An antibody Fv against a PRC-barrel domain

The surface covered by this antibody was a stretch of strands and loops where acidic side chains lay among hydrophobic and basic ones. It belonged to a PRC-barrel domain-containing protein from Halobacteria. No experiment stands behind what follows: the structures and the binding outcomes are all predictions.

The target sequence: MTTVLASTLSETPVMGADGTEIGTVHNVTMNVETGALRHVLVTPTADTVRGFDRNDDGKIVVPAHCLSDIDDYLIVDRTKRD

The starting antibody: VH: EVQLQQPGPVLVKPGASVRMSCKASGYTFTSSQMNWVKQSHGKSLEWIGIIFTRYGEAKYNQKFKGKATLTVDTSSSTAYMELNSLTSEDSAVYYCTRLSYNYYGEVKLDYWGQGTSVTVSS VL: DVVLTQTPLSLPVNIGDQASISCKSTKSLLNFNGNNLLDWYLQKPGQSPQLLIYLASNRYSGVPDRFSGSGSGTDFTLKISRVEAEDLGVYYCFQMAGEHTFGSGTKLEIK

Numbering runs sequentially along each chain. At the start, heavy-chain Phe52 lay against target Met15 and Gly19, and heavy-chain Arg54 formed a salt bridge with target Glu21. The light chain reached the target around Asp18 and from Asp77 to Arg81. This design served as the current lead until a mutant displaced it.

Mutant 1. Light-chain N31F gave a loss in predicted affinity. In CDR-L1, Asn31 had rested against target Arg78, whereas the phenylalanine lay against target Asp18, and light-chain Lys27 lost its bonds to target Asp77 and Thr79. A nonpolar ring was probably a poor neighbour for a carboxylate. The starting design remained the lead.

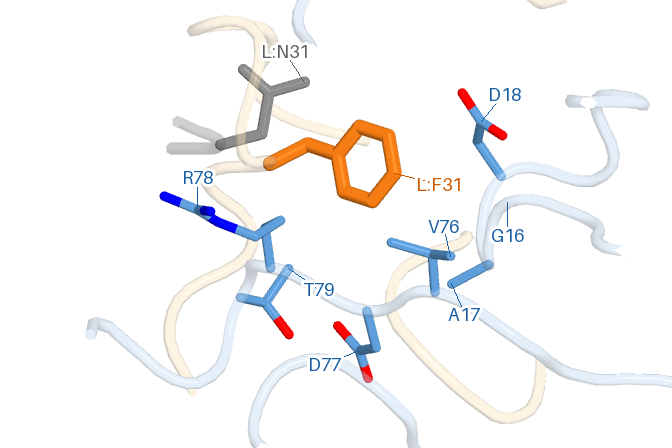
Light-chain N31F near target Asp18, Asp77, Arg78 and Thr79, with the old side chain gray, the new one orange and the target's residues blue. In every panel, a dashed line is a polar contact in that particular model; only those that persist from model to model count as bonds in the text.

Mutant 2. With heavy-chain F52N, predicted affinity fell far below that of the current lead. The CDR-H2 phenylalanine had covered target Met15 and Gly19, a surface suited to a broad nonpolar ring. A small amide presumably could not replace it, but the mutant could not be placed reliably, so its contacts were unknown.

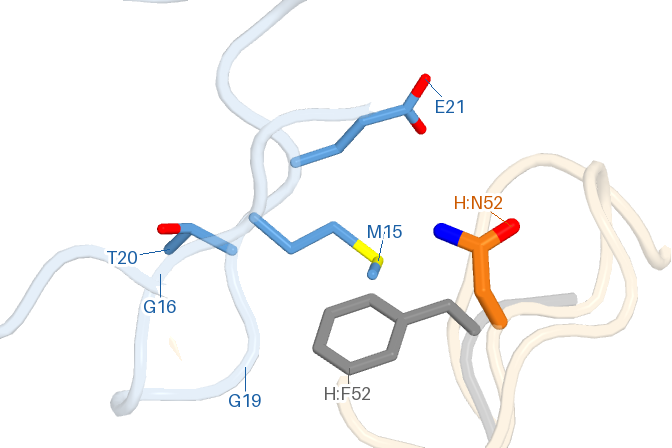
Heavy-chain F52N, laid onto the earlier design's pose, with target Met15, Gly19 and Glu21.

Mutant 3. When light-chain A97L was introduced, the verdict on predicted binding was impairment. In CDR-L3, Ala97 had only grazed target Ala17, Asp77 and Thr79. Leucine pressed against Thr79, while light-chain Lys27 again lost both bonds and light-chain Met96 left target Asp18. The extra bulk seemed to crowd out useful neighbours.

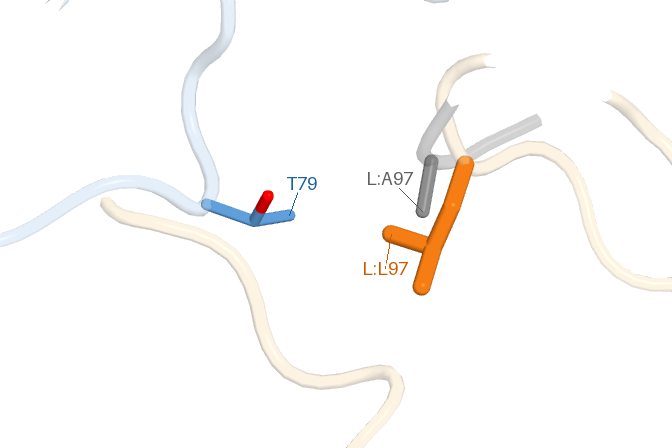
Light-chain A97L beside target Thr79.

Mutant 4. Heavy-chain Y101H came out at about parity in predicted affinity, and the lead stood. Histidine lay against target Thr20 and Glu21 just as the CDR-H3 tyrosine had, suggesting that a smaller ring could do the same job.

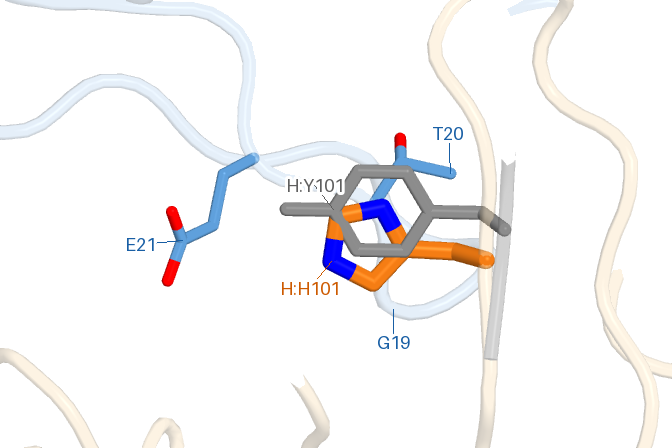
Heavy-chain Y101H with target Gly19, Thr20 and Glu21.

Mutant 5. With heavy-chain T30S, predicted affinity roughly matched the current lead. Threonine and serine both merely brushed target Glu21 from CDR-H1, so the missing methyl group apparently had little to do.

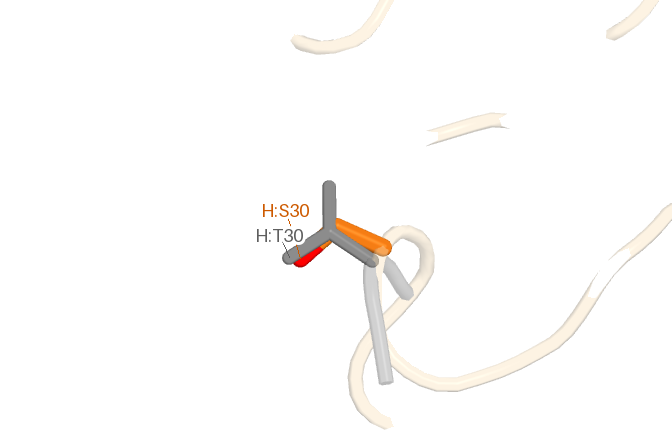
Heavy-chain T30S, with no target residue close enough to be drawn.

Mutant 6. When heavy-chain E57K went in, the predicted verdict was improvement. In CDR-H2, Glu57 had leaned on target Tyr73 while holding its negative charge close to target Asp72. Lysine kept the Tyr73 contact and formed a salt bridge with Asp72, turning a likely repulsion into an attraction. This mutant became the current lead.

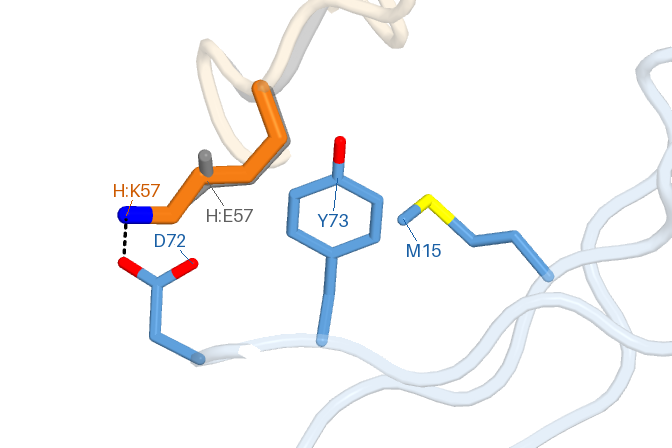
Heavy-chain E57K with target Met15, Asp72 and Tyr73.

Mutant 7. Heavy-chain K57Y left predicted affinity about level. Tyrosine gave up the salt bridge but lay against target Met15, Asp72 and Tyr73. Either ring contact made up for the ion pair, or the earlier gain came mostly from removing the glutamate. Lys57 stayed.

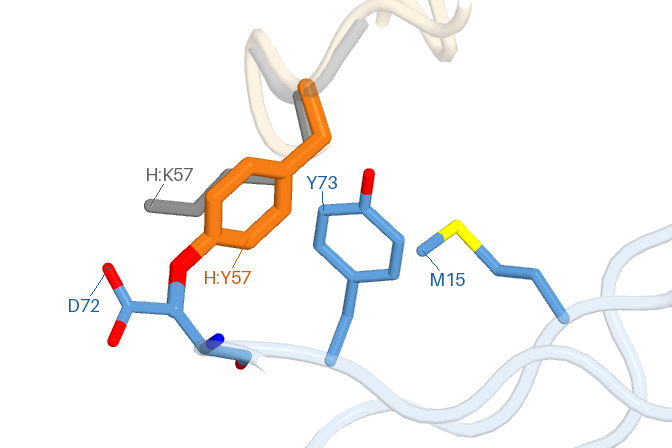
Heavy-chain K57Y with target Met15, Asp72 and Tyr73.

Mutant 8. With heavy-chain K57F/K59T, predicted affinity was close to that of the current lead. The two lysines' salt bridges to target Asp72 and Asp69 disappeared. Instead, Phe57 spread over target Pro13, Met15, Asp72 and Tyr73, and Thr59 touched Tyr73. Packing seemed to compensate for charge, though the two changes could not be separated. Both lysines were retained.

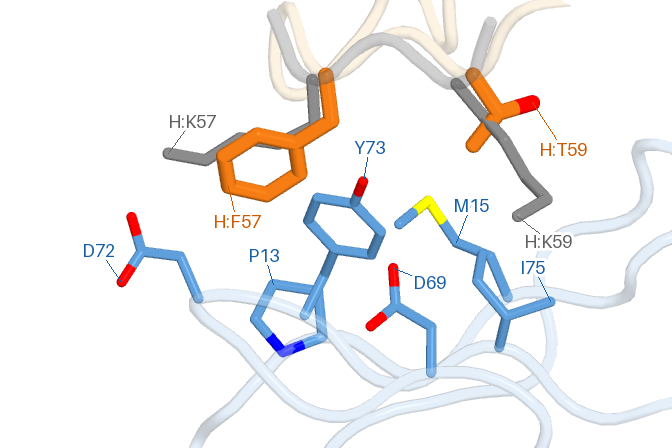
Heavy-chain K57F/K59T with target Pro13, Met15, Asp69, Asp72 and Tyr73.

Mutant 9. For heavy-chain Y104N, the verdict was little change in predicted binding. The CDR-H3 tyrosine had rested on target Arg50, which asparagine scarcely reached, so that contact probably contributed little.

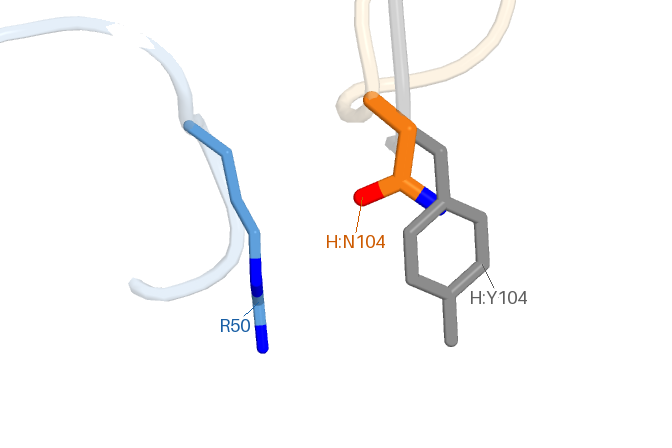
Heavy-chain Y104N beside target Arg50.

Mutant 10. Heavy-chain F52L brought a large loss in predicted affinity. Leucine still touched target Met15 but no longer covered Gly19, and the salt bridge from heavy-chain Lys57 to target Asp72 broke. Taken with the asparagine result, this suggested that being hydrophobic was not enough: the site wanted a flat ring able to lie over the glycine.

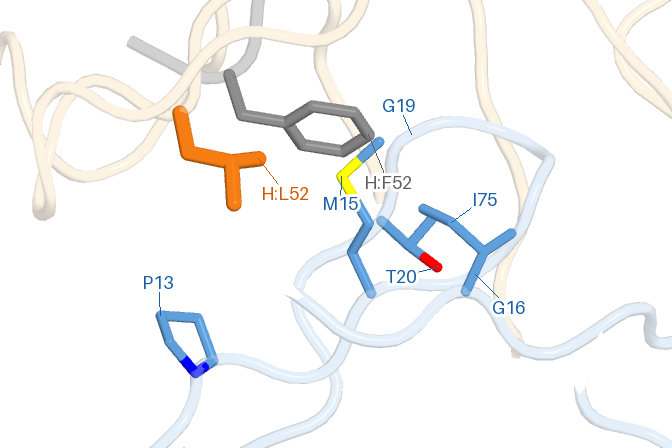
Heavy-chain F52L with target Pro13, Met15, Gly19 and Ile75.

Mutant 11. With heavy-chain Y104L, predicted affinity roughly equalled the current lead's. Leucine took over the tyrosine's contact with target Arg50. Aromatic, aliphatic and polar side chains had now performed alike here, and Tyr104 stayed.

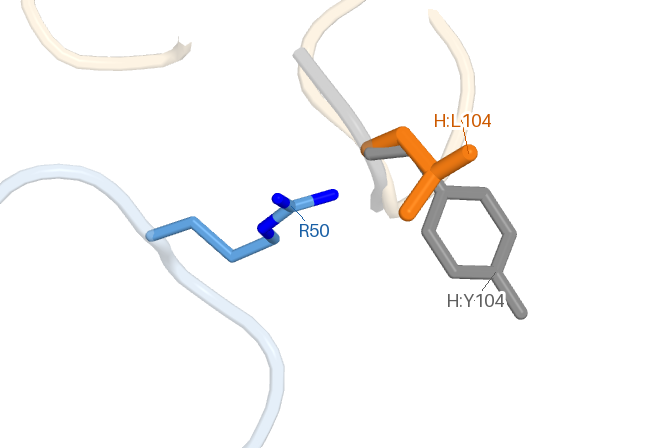
Heavy-chain Y104L beside target Arg50.

Mutant 12. Once light-chain N33D was introduced, predicted binding improved. In CDR-L1, Asn33 had hydrogen-bonded to the backbone of target Gly51, whereas aspartate formed a salt bridge with target Arg78. Farther off, heavy-chain Ser31 and Arg54 gained bonds to target Asp47, while heavy-chain Lys59 lost target Asp69, so the benefit may not have been purely local. This became the current lead, carrying E57K with it.

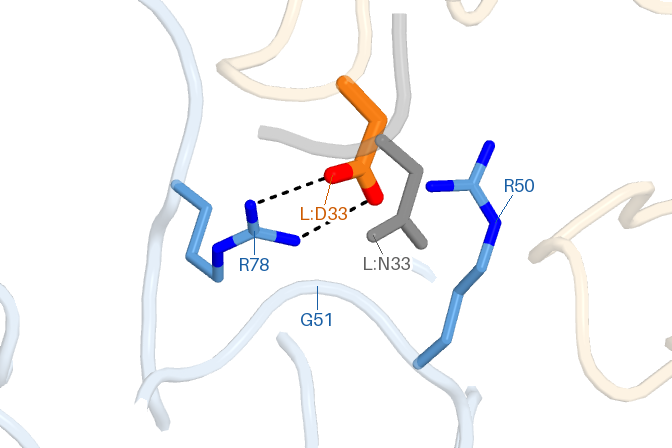
Light-chain N33D with target Arg50, Gly51 and Arg78.

Mutant 13. Heavy-chain Y101F/light-chain L30F gave approximate parity in predicted affinity. Tyr101 had been hydrogen-bonding to the backbone of target Glu21 and Asp47; phenylalanine lost those bonds but lay against both residues and Thr20. Light-chain Leu30 had held target Lys80 by packing and a backbone bond, while Phe30 only skimmed Thr79. Small gains elsewhere may have offset these losses. Neither change was kept.

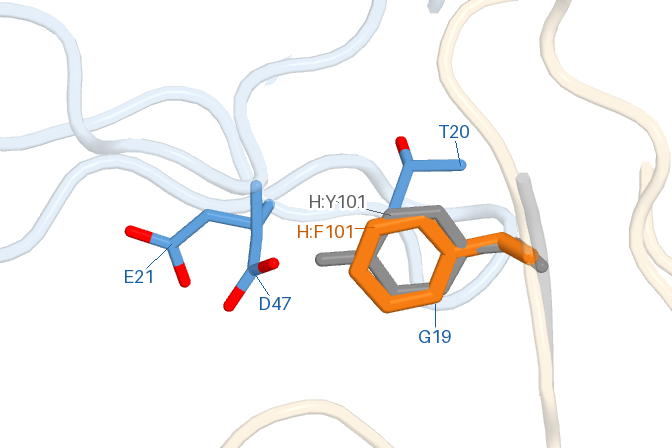
Heavy-chain Y101F with target Gly19, Thr20, Glu21 and Asp47.

Mutant 14. With heavy-chain Y55F/L99R, predicted affinity dropped far below the current lead, and the antibody took a different pose. Position 55, in CDR-H2, left target Pro13, Glu21 and Thr24 for Tyr73 and Ile75. Position 99, in CDR-H3, left target Gly19 and bonded to Asp77 and Thr79. A long, charged arginine may not have fitted where leucine met the glycine, but neither change was tested alone.

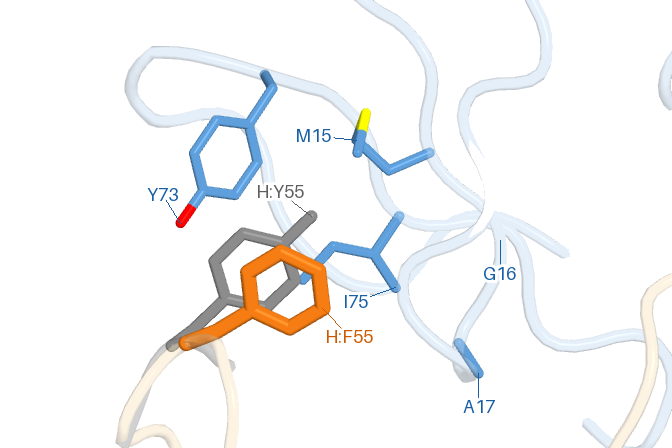
Heavy-chain Y55F, with the old binder laid onto the new pose, near target Met15, Tyr73 and Ile75.

Mutant 15. When light-chain F32V was made, the predicted verdict was essentially no change. Valine exchanged the phenylalanine's contact with target Lys80 for one with Gly51, but kept both the packing and the backbone-to-backbone hydrogen bond with target Arg78. The main chain perhaps mattered more than the ring at this CDR-L1 position. Phe32 stayed.

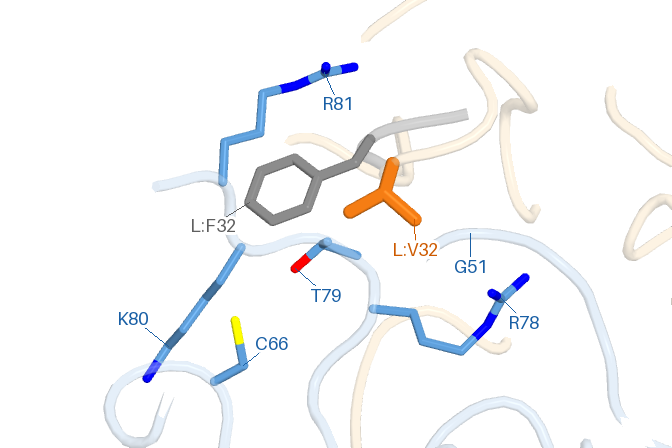
Light-chain F32V with target Gly51, Arg78, Lys80 and Arg81.

Mutant 16. Heavy-chain Y55F/light-chain N31R produced a gain in predicted affinity and became the lead. Phe55 lacked the tyrosine's hydrogen bond to target Glu21, but kept its packing and added target Met15. Light-chain Asn31 had hardly engaged the target in the previous lead; arginine formed a salt bridge with target Asp18, a partner that plausibly suited it better than it had suited phenylalanine. Arg31 also sat near the like charge of target Arg78, whose bridge to light-chain Asp33 was lost. Neither change could be credited alone, though Phe55 was evidently compatible with the original site.

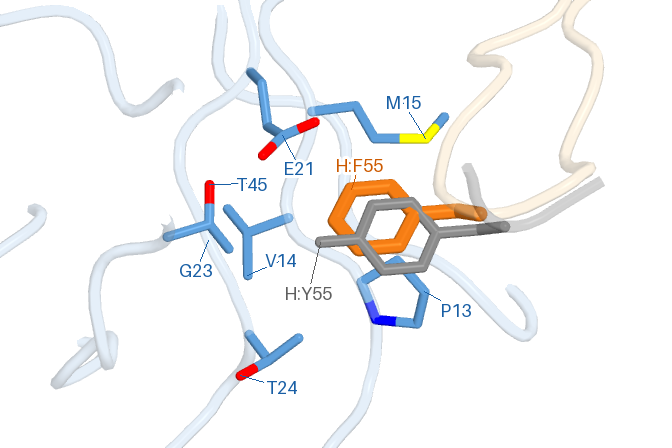
Heavy-chain Y55F with target Pro13, Met15, Glu21 and Thr24.

The best design overall was this mutant, carrying heavy-chain Y55F/E57K and light-chain N31R/N33D. Its predicted binding was far better than that of the start, and its interface was modelled with confidence.

The final sequences: VH: EVQLQQPGPVLVKPGASVRMSCKASGYTFTSSQMNWVKQSHGKSLEWIGIIFTRFGKAKYNQKFKGKATLTVDTSSSTAYMELNSLTSEDSAVYYCTRLSYNYYGEVKLDYWGQGTSVTVSS VL: DVVLTQTPLSLPVNIGDQASISCKSTKSLLRFDGNNLLDWYLQKPGQSPQLLIYLASNRYSGVPDRFSGSGSGTDFTLKISRVEAEDLGVYYCFQMAGEHTFGSGTKLEIK

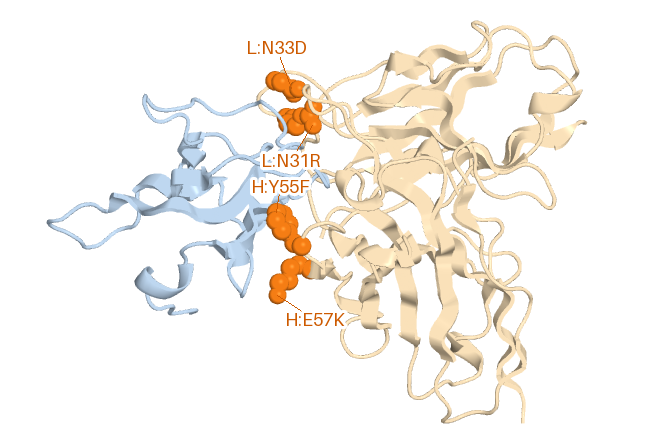
The whole final complex, with the target pale blue, the binder pale orange and the side chains that differ from the start as orange spheres.

What, then, did this target want? The predictions favored an aromatic ring at heavy-chain 52, over target Met15 and Gly19, flanked by another ring at heavy-chain 55 and by leucine at heavy-chain 99. Around that core they favored positive charges facing the target's acids: heavy-chain Arg54 at Glu21 and Asp47, heavy-chain Lys57 at Asp72, light-chain Lys27 at Asp77 and, on the evidence of a paired change, light-chain Arg31 at Asp18. Tyrosine served about as well as lysine at heavy-chain 57. Aspartate was preferred to asparagine at light-chain 33, although its salt bridge did not persist. Heavy-chain 30, 101 and 104 and light-chain 32 tolerated the substitutions tried.

The predictions argued against giving up the ring at heavy-chain 52, leaving an acid beside target Asp72, and placing phenylalanine at light-chain 31 or leucine at light-chain 97. Arginine at heavy-chain 99 was also suspect, though it was seen only alongside another change.